Interviewer: How does a small helical protein grip a surface where hydrophobic side chains sit among acidic, basic and polar ones? That is the problem posed by this site on a rhodanese-like domain-containing protein from Achromobacter.

The target sequence is: MKQISDVAVPAREAAGESGSVILDVRRRPVFEAATDQIPGSKWRDPAEAGQWLHELDPSIPTIVYCVHGHEVSQSVALTLNEAGISARYIQGGIEAWREAGLPLVNKTEGAVE

The starting minibinder is: NFENIKNFTWKELEEFADILREYYEKGIKLSKEEIKEIMKALDELFESTYQNKSKAEFKKYKKAISKVFDVLELLEAQ

Predicted structure:
Amino acid sequence: MKQISDVAVPAREAAGESGSVILDVRRRPVFEAATDQIPGSKWRDPAEAGQWLHELDPSIPTIVYCVHGHEVSQSVALTLNEAGISARYIQGGIEAWREAGLPLVNKTEGAVE
Amino acid sequence: NFENIKNFTWKELEEFADILREYYEKGIKLSKEEIKEIMKALDELFESTYQNKSKAEFKKYKKAISKVFDVLELLEAQ
Repeated sequence: MKQISDVAVPAREAAGESGSVILDVRRRPVFEAATDQIPGSKWRDPAEAGQWLHELDPSIPTIVYCVHGHEVSQSVALTLNEAGISARYIQGGIEAWREAGLPLVNKTEGAVE
Repeated sequence: NFENIKNFTWKELEEFADILREYYEKGIKLSKEEIKEIMKALDELFESTYQNKSKAEFKKYKKAISKVFDVLELLEAQ
């Protein structure tokens, strides 16, 4: 059984990975209020993870993030791993990414609303 | 007094979420320090229940913990 720390990835390490799919799993009201995203990330409703995980390619690693890297992204990462998708969550979420000075894009550039 | 959150059952977590939602609806604020303390306790409880509970029981804890985090994020934003 994996520990939650086993599926964590620090923001700087996640930023250096070029082969992973990055998913924004902030809950819908939070995502709708947000102004920015991690570049290249696509939003997926965390409440629907059991459904949209079937759209993922299991051969491609997935990184997920929410605001602070607490239960939401941890739960999504665990759900994906139980389904055979290699998934990790960003420790501290998009806030840690921002605090590290890593690049962000306006949400309208990175998302289909 | 938020140290006891680490020992909450999933039913107590749901009751706690309801209390916090009432706070939010009434405009009662928590300090940033209080919110961080609660989130830390929930992270510890989430990890311990993942490690130590059956899958069925963990699912109930996950749902209840999610409810508390949802309302904490609302309180944090106000």

Designer: It has to cover greasy patches while giving any polar groups it buries a partner. The structures and binding effects here are all computed, and would take experiments to confirm. Each candidate mutates the baseline, meaning the best design so far. The starting binder has no reliably predicted placement on the target.

Interviewer: What does Lys40→Glu, in the binder's third helix, do?

Designer: Predicted affinity is much higher, and this becomes the baseline. The binder now has a defined pose, yet Glu40 makes no consistent contact with the target. The charge reversal may help electrostatically or through the fold, but the contacts don't say.

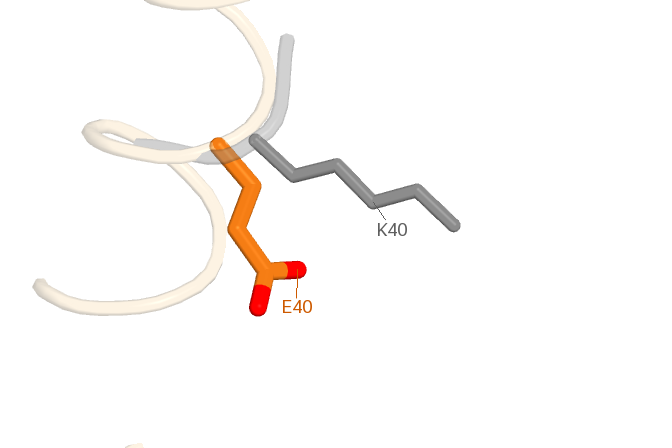
Lys40→Glu, with no target residue near enough to draw; close-ups show old side chains in gray, new ones in orange and target residues in blue. Only one of the repeated predictions is pictured each time, with dashes for its possible hydrogen bonds; the discussion ignores those that don't recur across predictions.

Interviewer: And Gln51→Lys, further along that helix?

Designer: It ranks lower. Glutamine grazes the target's Met1 and Gln3, lysine only Gln3. Binder Tyr50 gains a hydrogen bond to the backbone of target Lys2, while binder Glu47 loses one to the backbone of target Ile4. That seems an unfavorable exchange.

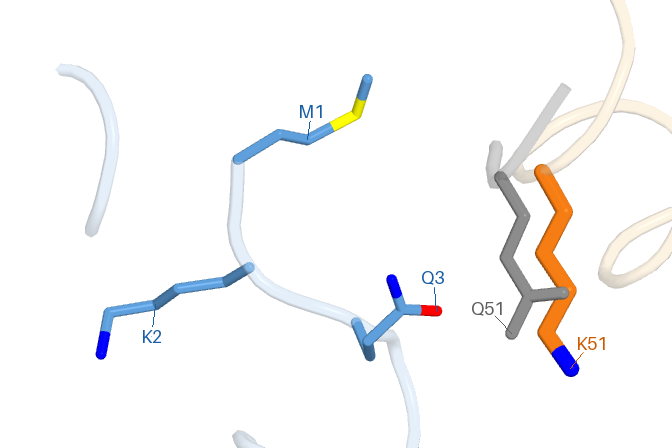
Gln51→Lys beside target Met1, Lys2 and Gln3.

Interviewer: What about Ser66→Arg, in the fourth helix?

Designer: This is predicted to destabilize the complex. Serine only brushes target Glu71, whereas arginine packs against it and forms a salt bridge. But the binder loses Glu47's bond to target Ile4, Tyr50's packing on target Gln3 and Glu73's on target Val30. Accommodating the long side chain may shift the whole binder.

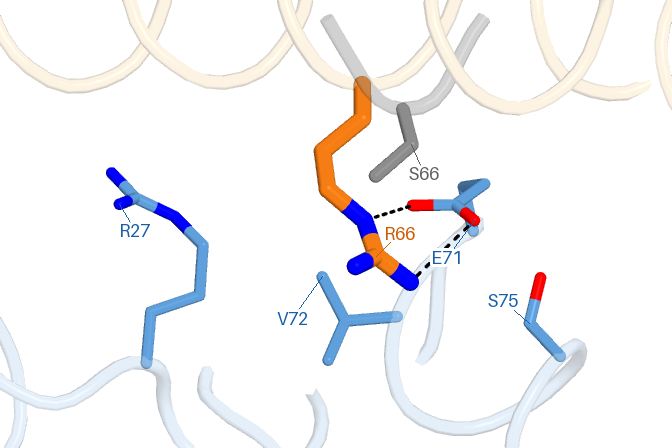
Ser66→Arg with target Arg27, Glu71, Val72 and Ser75.

Interviewer: How does Glu76→Asp, near the binder's end, compare?

Designer: Predicted affinity is lower. Glutamate hydrogen-bonds to target His68, while aspartate has no lasting contact. The charge is the same, so the missing methylene probably leaves it out of reach.

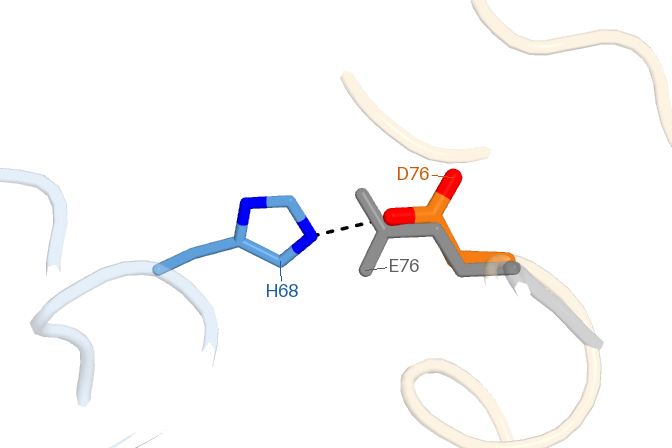
Glu76→Asp near target His68, with the old binder overlaid on the new pose.

Interviewer: Take Glu47→Leu, Ser66→Gln, Phe69→Ile and Glu73→Arg together.

Designer: That candidate ranks far lower, with no dependable pose. In the baseline, Glu47 touches target Ile4, Phe69 lies against target His70 and Glu71, and Glu73 forms a salt bridge with target Arg27. Arginine at 73 could repel that partner, though no single mutation can be blamed.

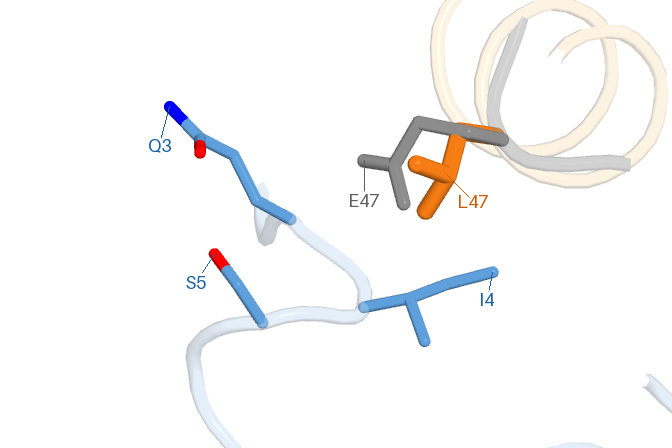
Glu47→Leu near target Gln3, Ile4 and Ser5, with the variant overlaid on the baseline pose.

Interviewer: And Gln51→Asp, Lys62→Ser, Phe69→Val and Glu73→Ala?

Designer: Predicted affinity is far lower, and the placement becomes uncertain. All four side chains shrink. Valine offers less packing surface than phenylalanine, and alanine cannot form the salt bridge to target Arg27, but their separate costs are unknown.

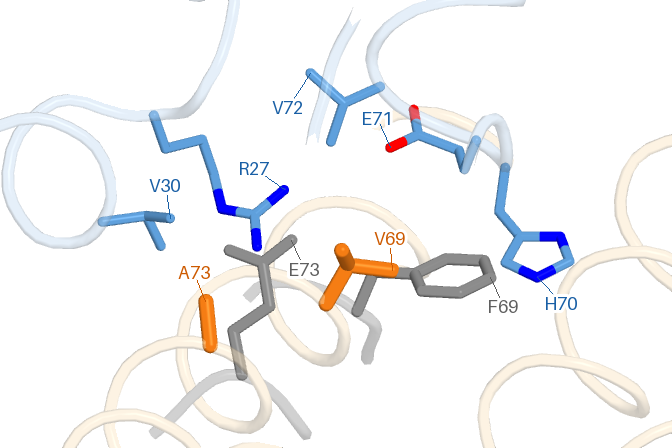
Glu73→Ala and Phe69→Val with target Arg27, Val30, His70, Glu71 and Val72.

Interviewer: What happens with Lys62→His, in the fourth helix?

Designer: It ranks much lower. Lysine lightly touches target Glu71, Ser75 and Thr79. Histidine packs against Glu71 and hydrogen-bonds to it, but the binder loses Glu47's bond to target Ile4 and Tyr50's packing on target Gln3. The local gain apparently cannot replace those contacts, or lysine's reach and charge.

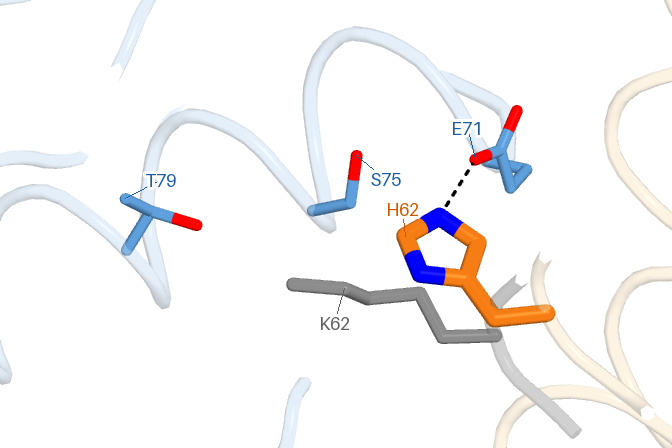
Lys62→His with target Glu71, Ser75 and Thr79.

Interviewer: And Lys62→Met?

Designer: It is predicted to destabilize the complex severely, and no clear pose emerges. Methionine is long and flexible like lysine, but uncharged. Together with histidine, that suggests positive charge matters at this polar, acidic patch.

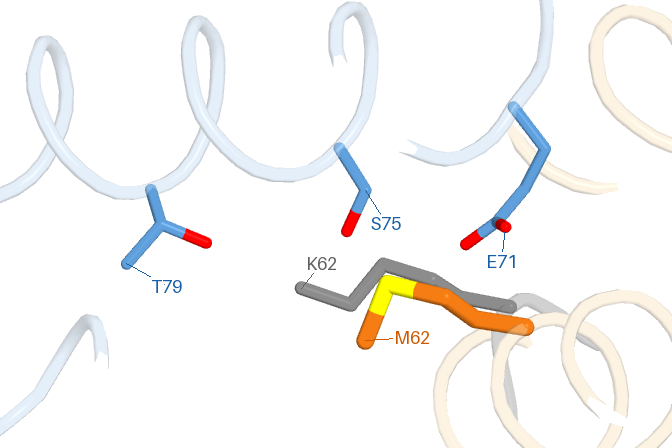
Lys62→Met with target Glu71, Ser75 and Thr79.

Interviewer: What comes of Glu47→Gln, Ile65→Gln, Leu74→His and Glu76→Asp?

Designer: Predicted affinity is much lower, without a trustworthy pose. Ile65, which packed against target Glu71, turns polar, as does Leu74, which had no consistent target contact. Asp76 is already unfavorable alone, but the other contributions can't be separated.

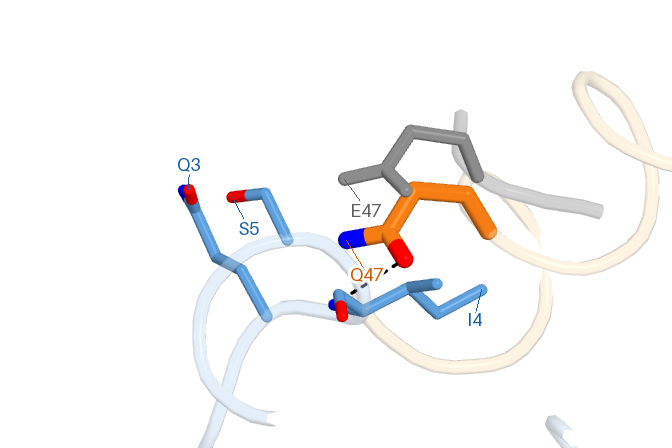
Glu47→Gln near target Gln3, Ile4 and Ser5.

Interviewer: How does Met39→Asn, in the third helix, fare?

Designer: It ranks far lower, and the pose is unresolved. Methionine rests against target His70. Shorter, polar asparagine probably covers that ring poorly, and may also weaken the helix.

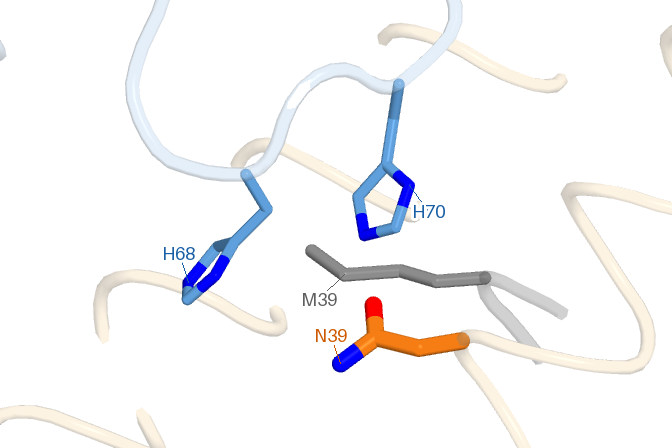
Met39→Asn beside target His68 and His70.

Interviewer: What about Glu47→Lys, in the same helix?

Designer: This is predicted to stabilize the complex greatly, and it becomes the baseline. Lysine keeps the packing against target Ile4 but gives up glutamate's backbone hydrogen bond, so that bond is dispensable. Binder Asp43 switches its hydrogen bond from target His70 to Gln74, and binder Met39 leaves His70. The helix may sit more comfortably, perhaps because Lys47 no longer repels Asp43 one turn away.

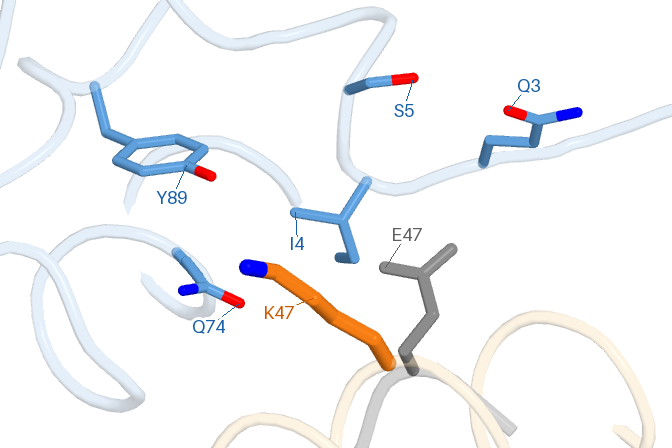
Glu47→Lys with target Gln3, Ile4, Ser5, Gln74 and Tyr89.

Interviewer: Consider Tyr23→Lys, Gln51→Lys, Lys53→Gly and Lys62→Arg together.

Designer: Predicted affinity is higher, and all four carry forward. Lys62 simply packed against target Ser75. Arg62 keeps that contact and adds hydrogen bonds to Ser75's side chain and backbone and to target Thr79, plus a salt bridge with target Glu82. Its broad, charged guanidinium group suits such a cluster of oxygens.

Lys51, unfavorable alone in the earlier baseline, now packs against target Met1 and Gln3, where glutamine only skimmed the surface. Position 23, in the second helix, and position 53, in a loop, stay clear of the target. Arginine is a plausible contributor, but its effect isn't isolated.

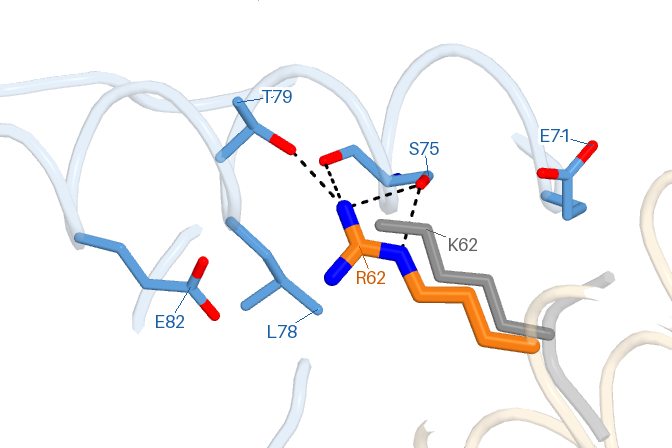
Lys62→Arg with target Glu71, Ser75, Leu78, Thr79 and Glu82.

Interviewer: What does Leu45→Val do in the third helix?

Designer: It ranks about the same, so the baseline stays. Neither side chain engages the target, and a new hydrogen bond from binder Ser66 to target Glu71 brings no evident benefit.

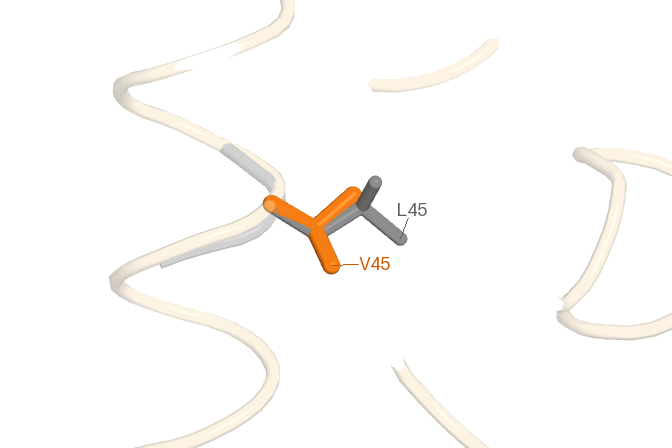
Leu45→Val, with no target residue close enough to show.

Interviewer: And Glu40→Val, Lys47→Arg, Glu73→Met and Glu76→Gly?

Designer: The set is predicted to destabilize the complex sharply, leaving no credible pose. Three acids disappear, including the partners of target Arg27 and His68, and glycine tends to loosen helices. Whether arginine could replace lysine against target Ile4 remains open.

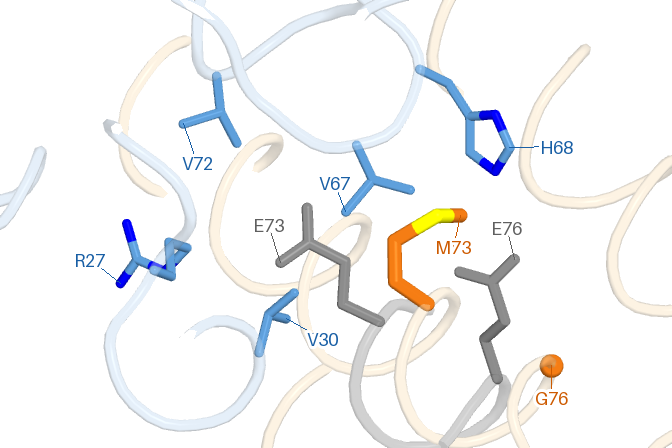
Glu73→Met and Glu76→Gly with target Arg27, Val30, Val67, His68 and Val72.

Interviewer: How about Lys59→Leu, in the fourth helix?

Designer: Predicted affinity is essentially unchanged, and the baseline keeps lysine. Neither residue holds a target contact. Binder Phe46 loses its packing on target Ser75, and binder Arg62 its hydrogen bonds to that serine, so those contacts may not be essential.

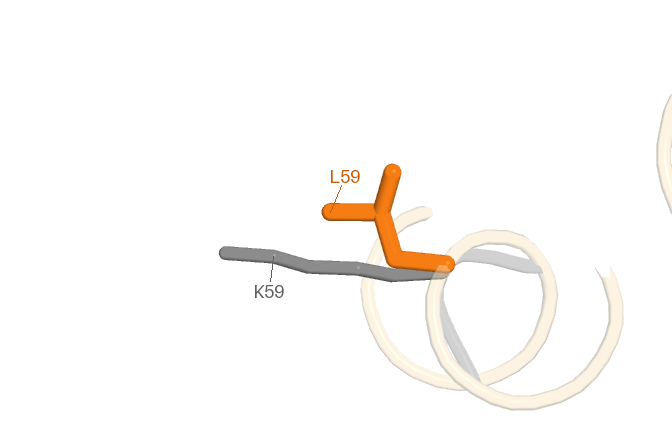
Lys59→Leu, with no target residue within drawing range.

Interviewer: And Phe69→Leu, along the same helix?

Designer: It ranks far lower and has no reliable pose. Phenylalanine packs against target His70 and Glu71. Leucine is hydrophobic too, so the ring's size and flat face probably matter, consistent with the earlier sets containing isoleucine or valine here.

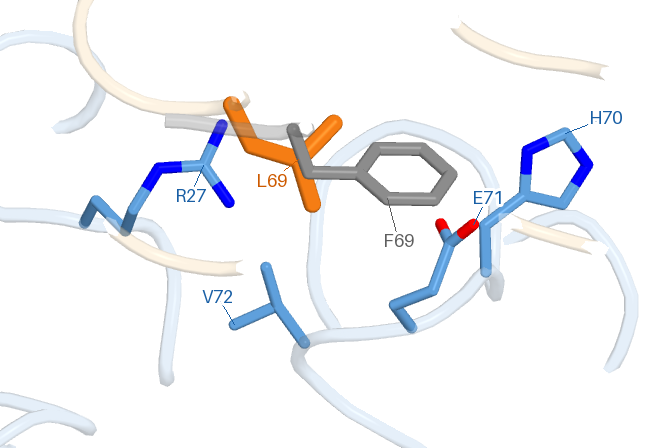
Phe69→Leu with target Arg27, His70, Glu71 and Val72.

Interviewer: What of Phe46→Val, Tyr50→His, Arg62→Tyr and Phe69→His?

Designer: Predicted affinity is far lower, and the binder's position is undefined. In the baseline, Phe46 spans target Ile4, Glu71, Gln74, Ser75 and Leu78, with Tyr50 covering the neighboring patch. Three large aromatics shrink and the salt bridge to target Glu82 becomes impossible, so the blame can't be divided.

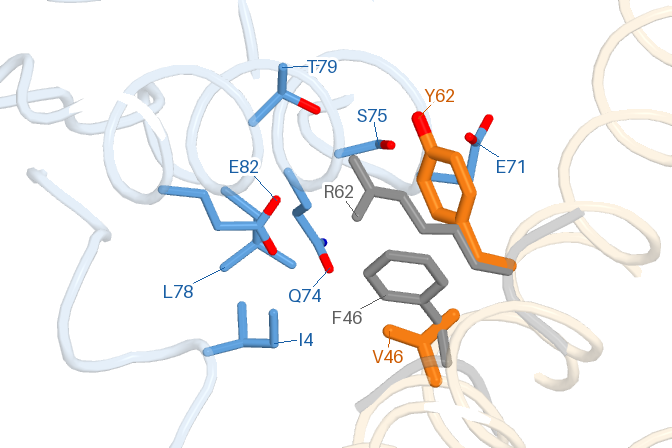
Arg62→Tyr and Phe46→Val with target Ile4, Glu71, Gln74, Ser75, Leu78, Thr79 and Glu82, the variant overlaid on the baseline pose.

Interviewer: And Tyr50→Asp, in the third helix?

Designer: It is predicted to destabilize the complex strongly. Tyrosine packs against target Lys2, Gln3, Ile4 and Leu78. Aspartate retains Gln3 and Ile4 and hydrogen-bonds to Ile4's backbone, while binder Ser66 gains a bond to target Glu71. However, binder Phe46 and Phe58 both leave target Leu78, and Arg62 loses its bond to target Ser75's backbone. The ring seems to hold together a hydrophobic cluster that new hydrogen bonds cannot replace.

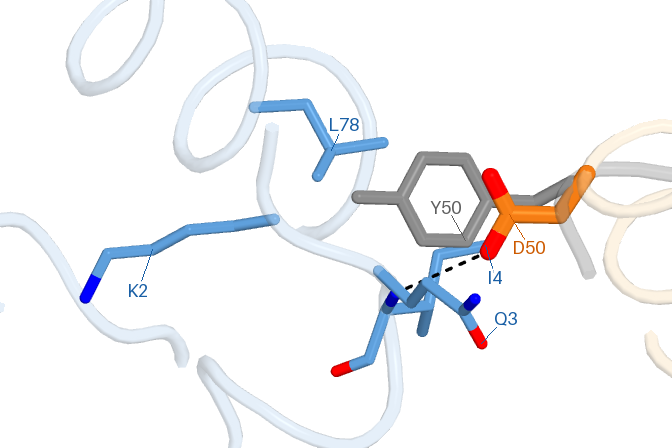
Tyr50→Asp with target Lys2, Gln3, Ile4 and Leu78.

Interviewer: Which design is best overall?

Designer: The one carrying Tyr23→Lys, Lys40→Glu, Glu47→Lys, Gln51→Lys, Lys53→Gly and Lys62→Arg. It ranks far higher than the start and has a confidently predicted interface.

Its sequence is: NFENIKNFTWKELEEFADILREKYEKGIKLSKEEIKEIMEALDELFKSTYKNGSKAEFKKYRKAISKVFDVLELLEAQ

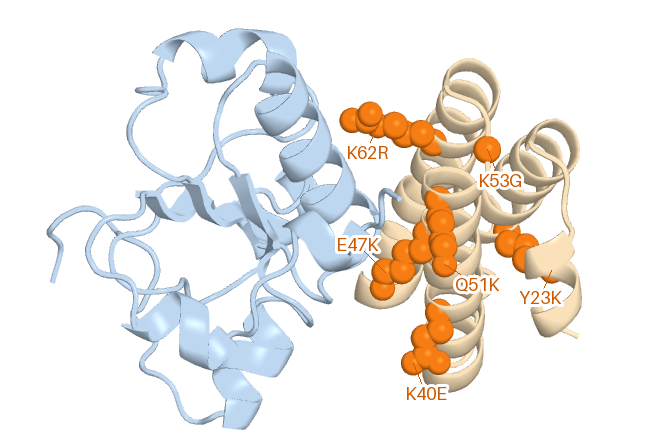
The final complex, with the target pale blue, the binder pale orange and side chains that differ from the start as orange spheres.

Interviewer: So what does this target want from a binder?

Designer: The predictions favor large aromatics on the third and fourth helices: Phe46, Tyr50 and Phe58 around target Leu78, the first two also covering Ile4, and Phe69 against target His70 and Glu71. Single mutations support Tyr50 and Phe69, along with hydrophobic Met39, which finally rests on target His68.

Around that core, they favor lysine at 47 against target Ile4 and a long, positive side chain at 62, where arginine reaches target Thr79 and Glu82. On the acidic side, Glu73 pairs with target Arg27, Glu76 reaches target His68, and Asp43 bonds to target Gln74. Glutamate is preferred to lysine at 40, for reasons the contacts leave unexplained, and small serine to arginine at 66.

They disfavor shrinking the aromatics, removing the charge at 62, shortening Glu76, and gaining one polar contact at the expense of packing elsewhere.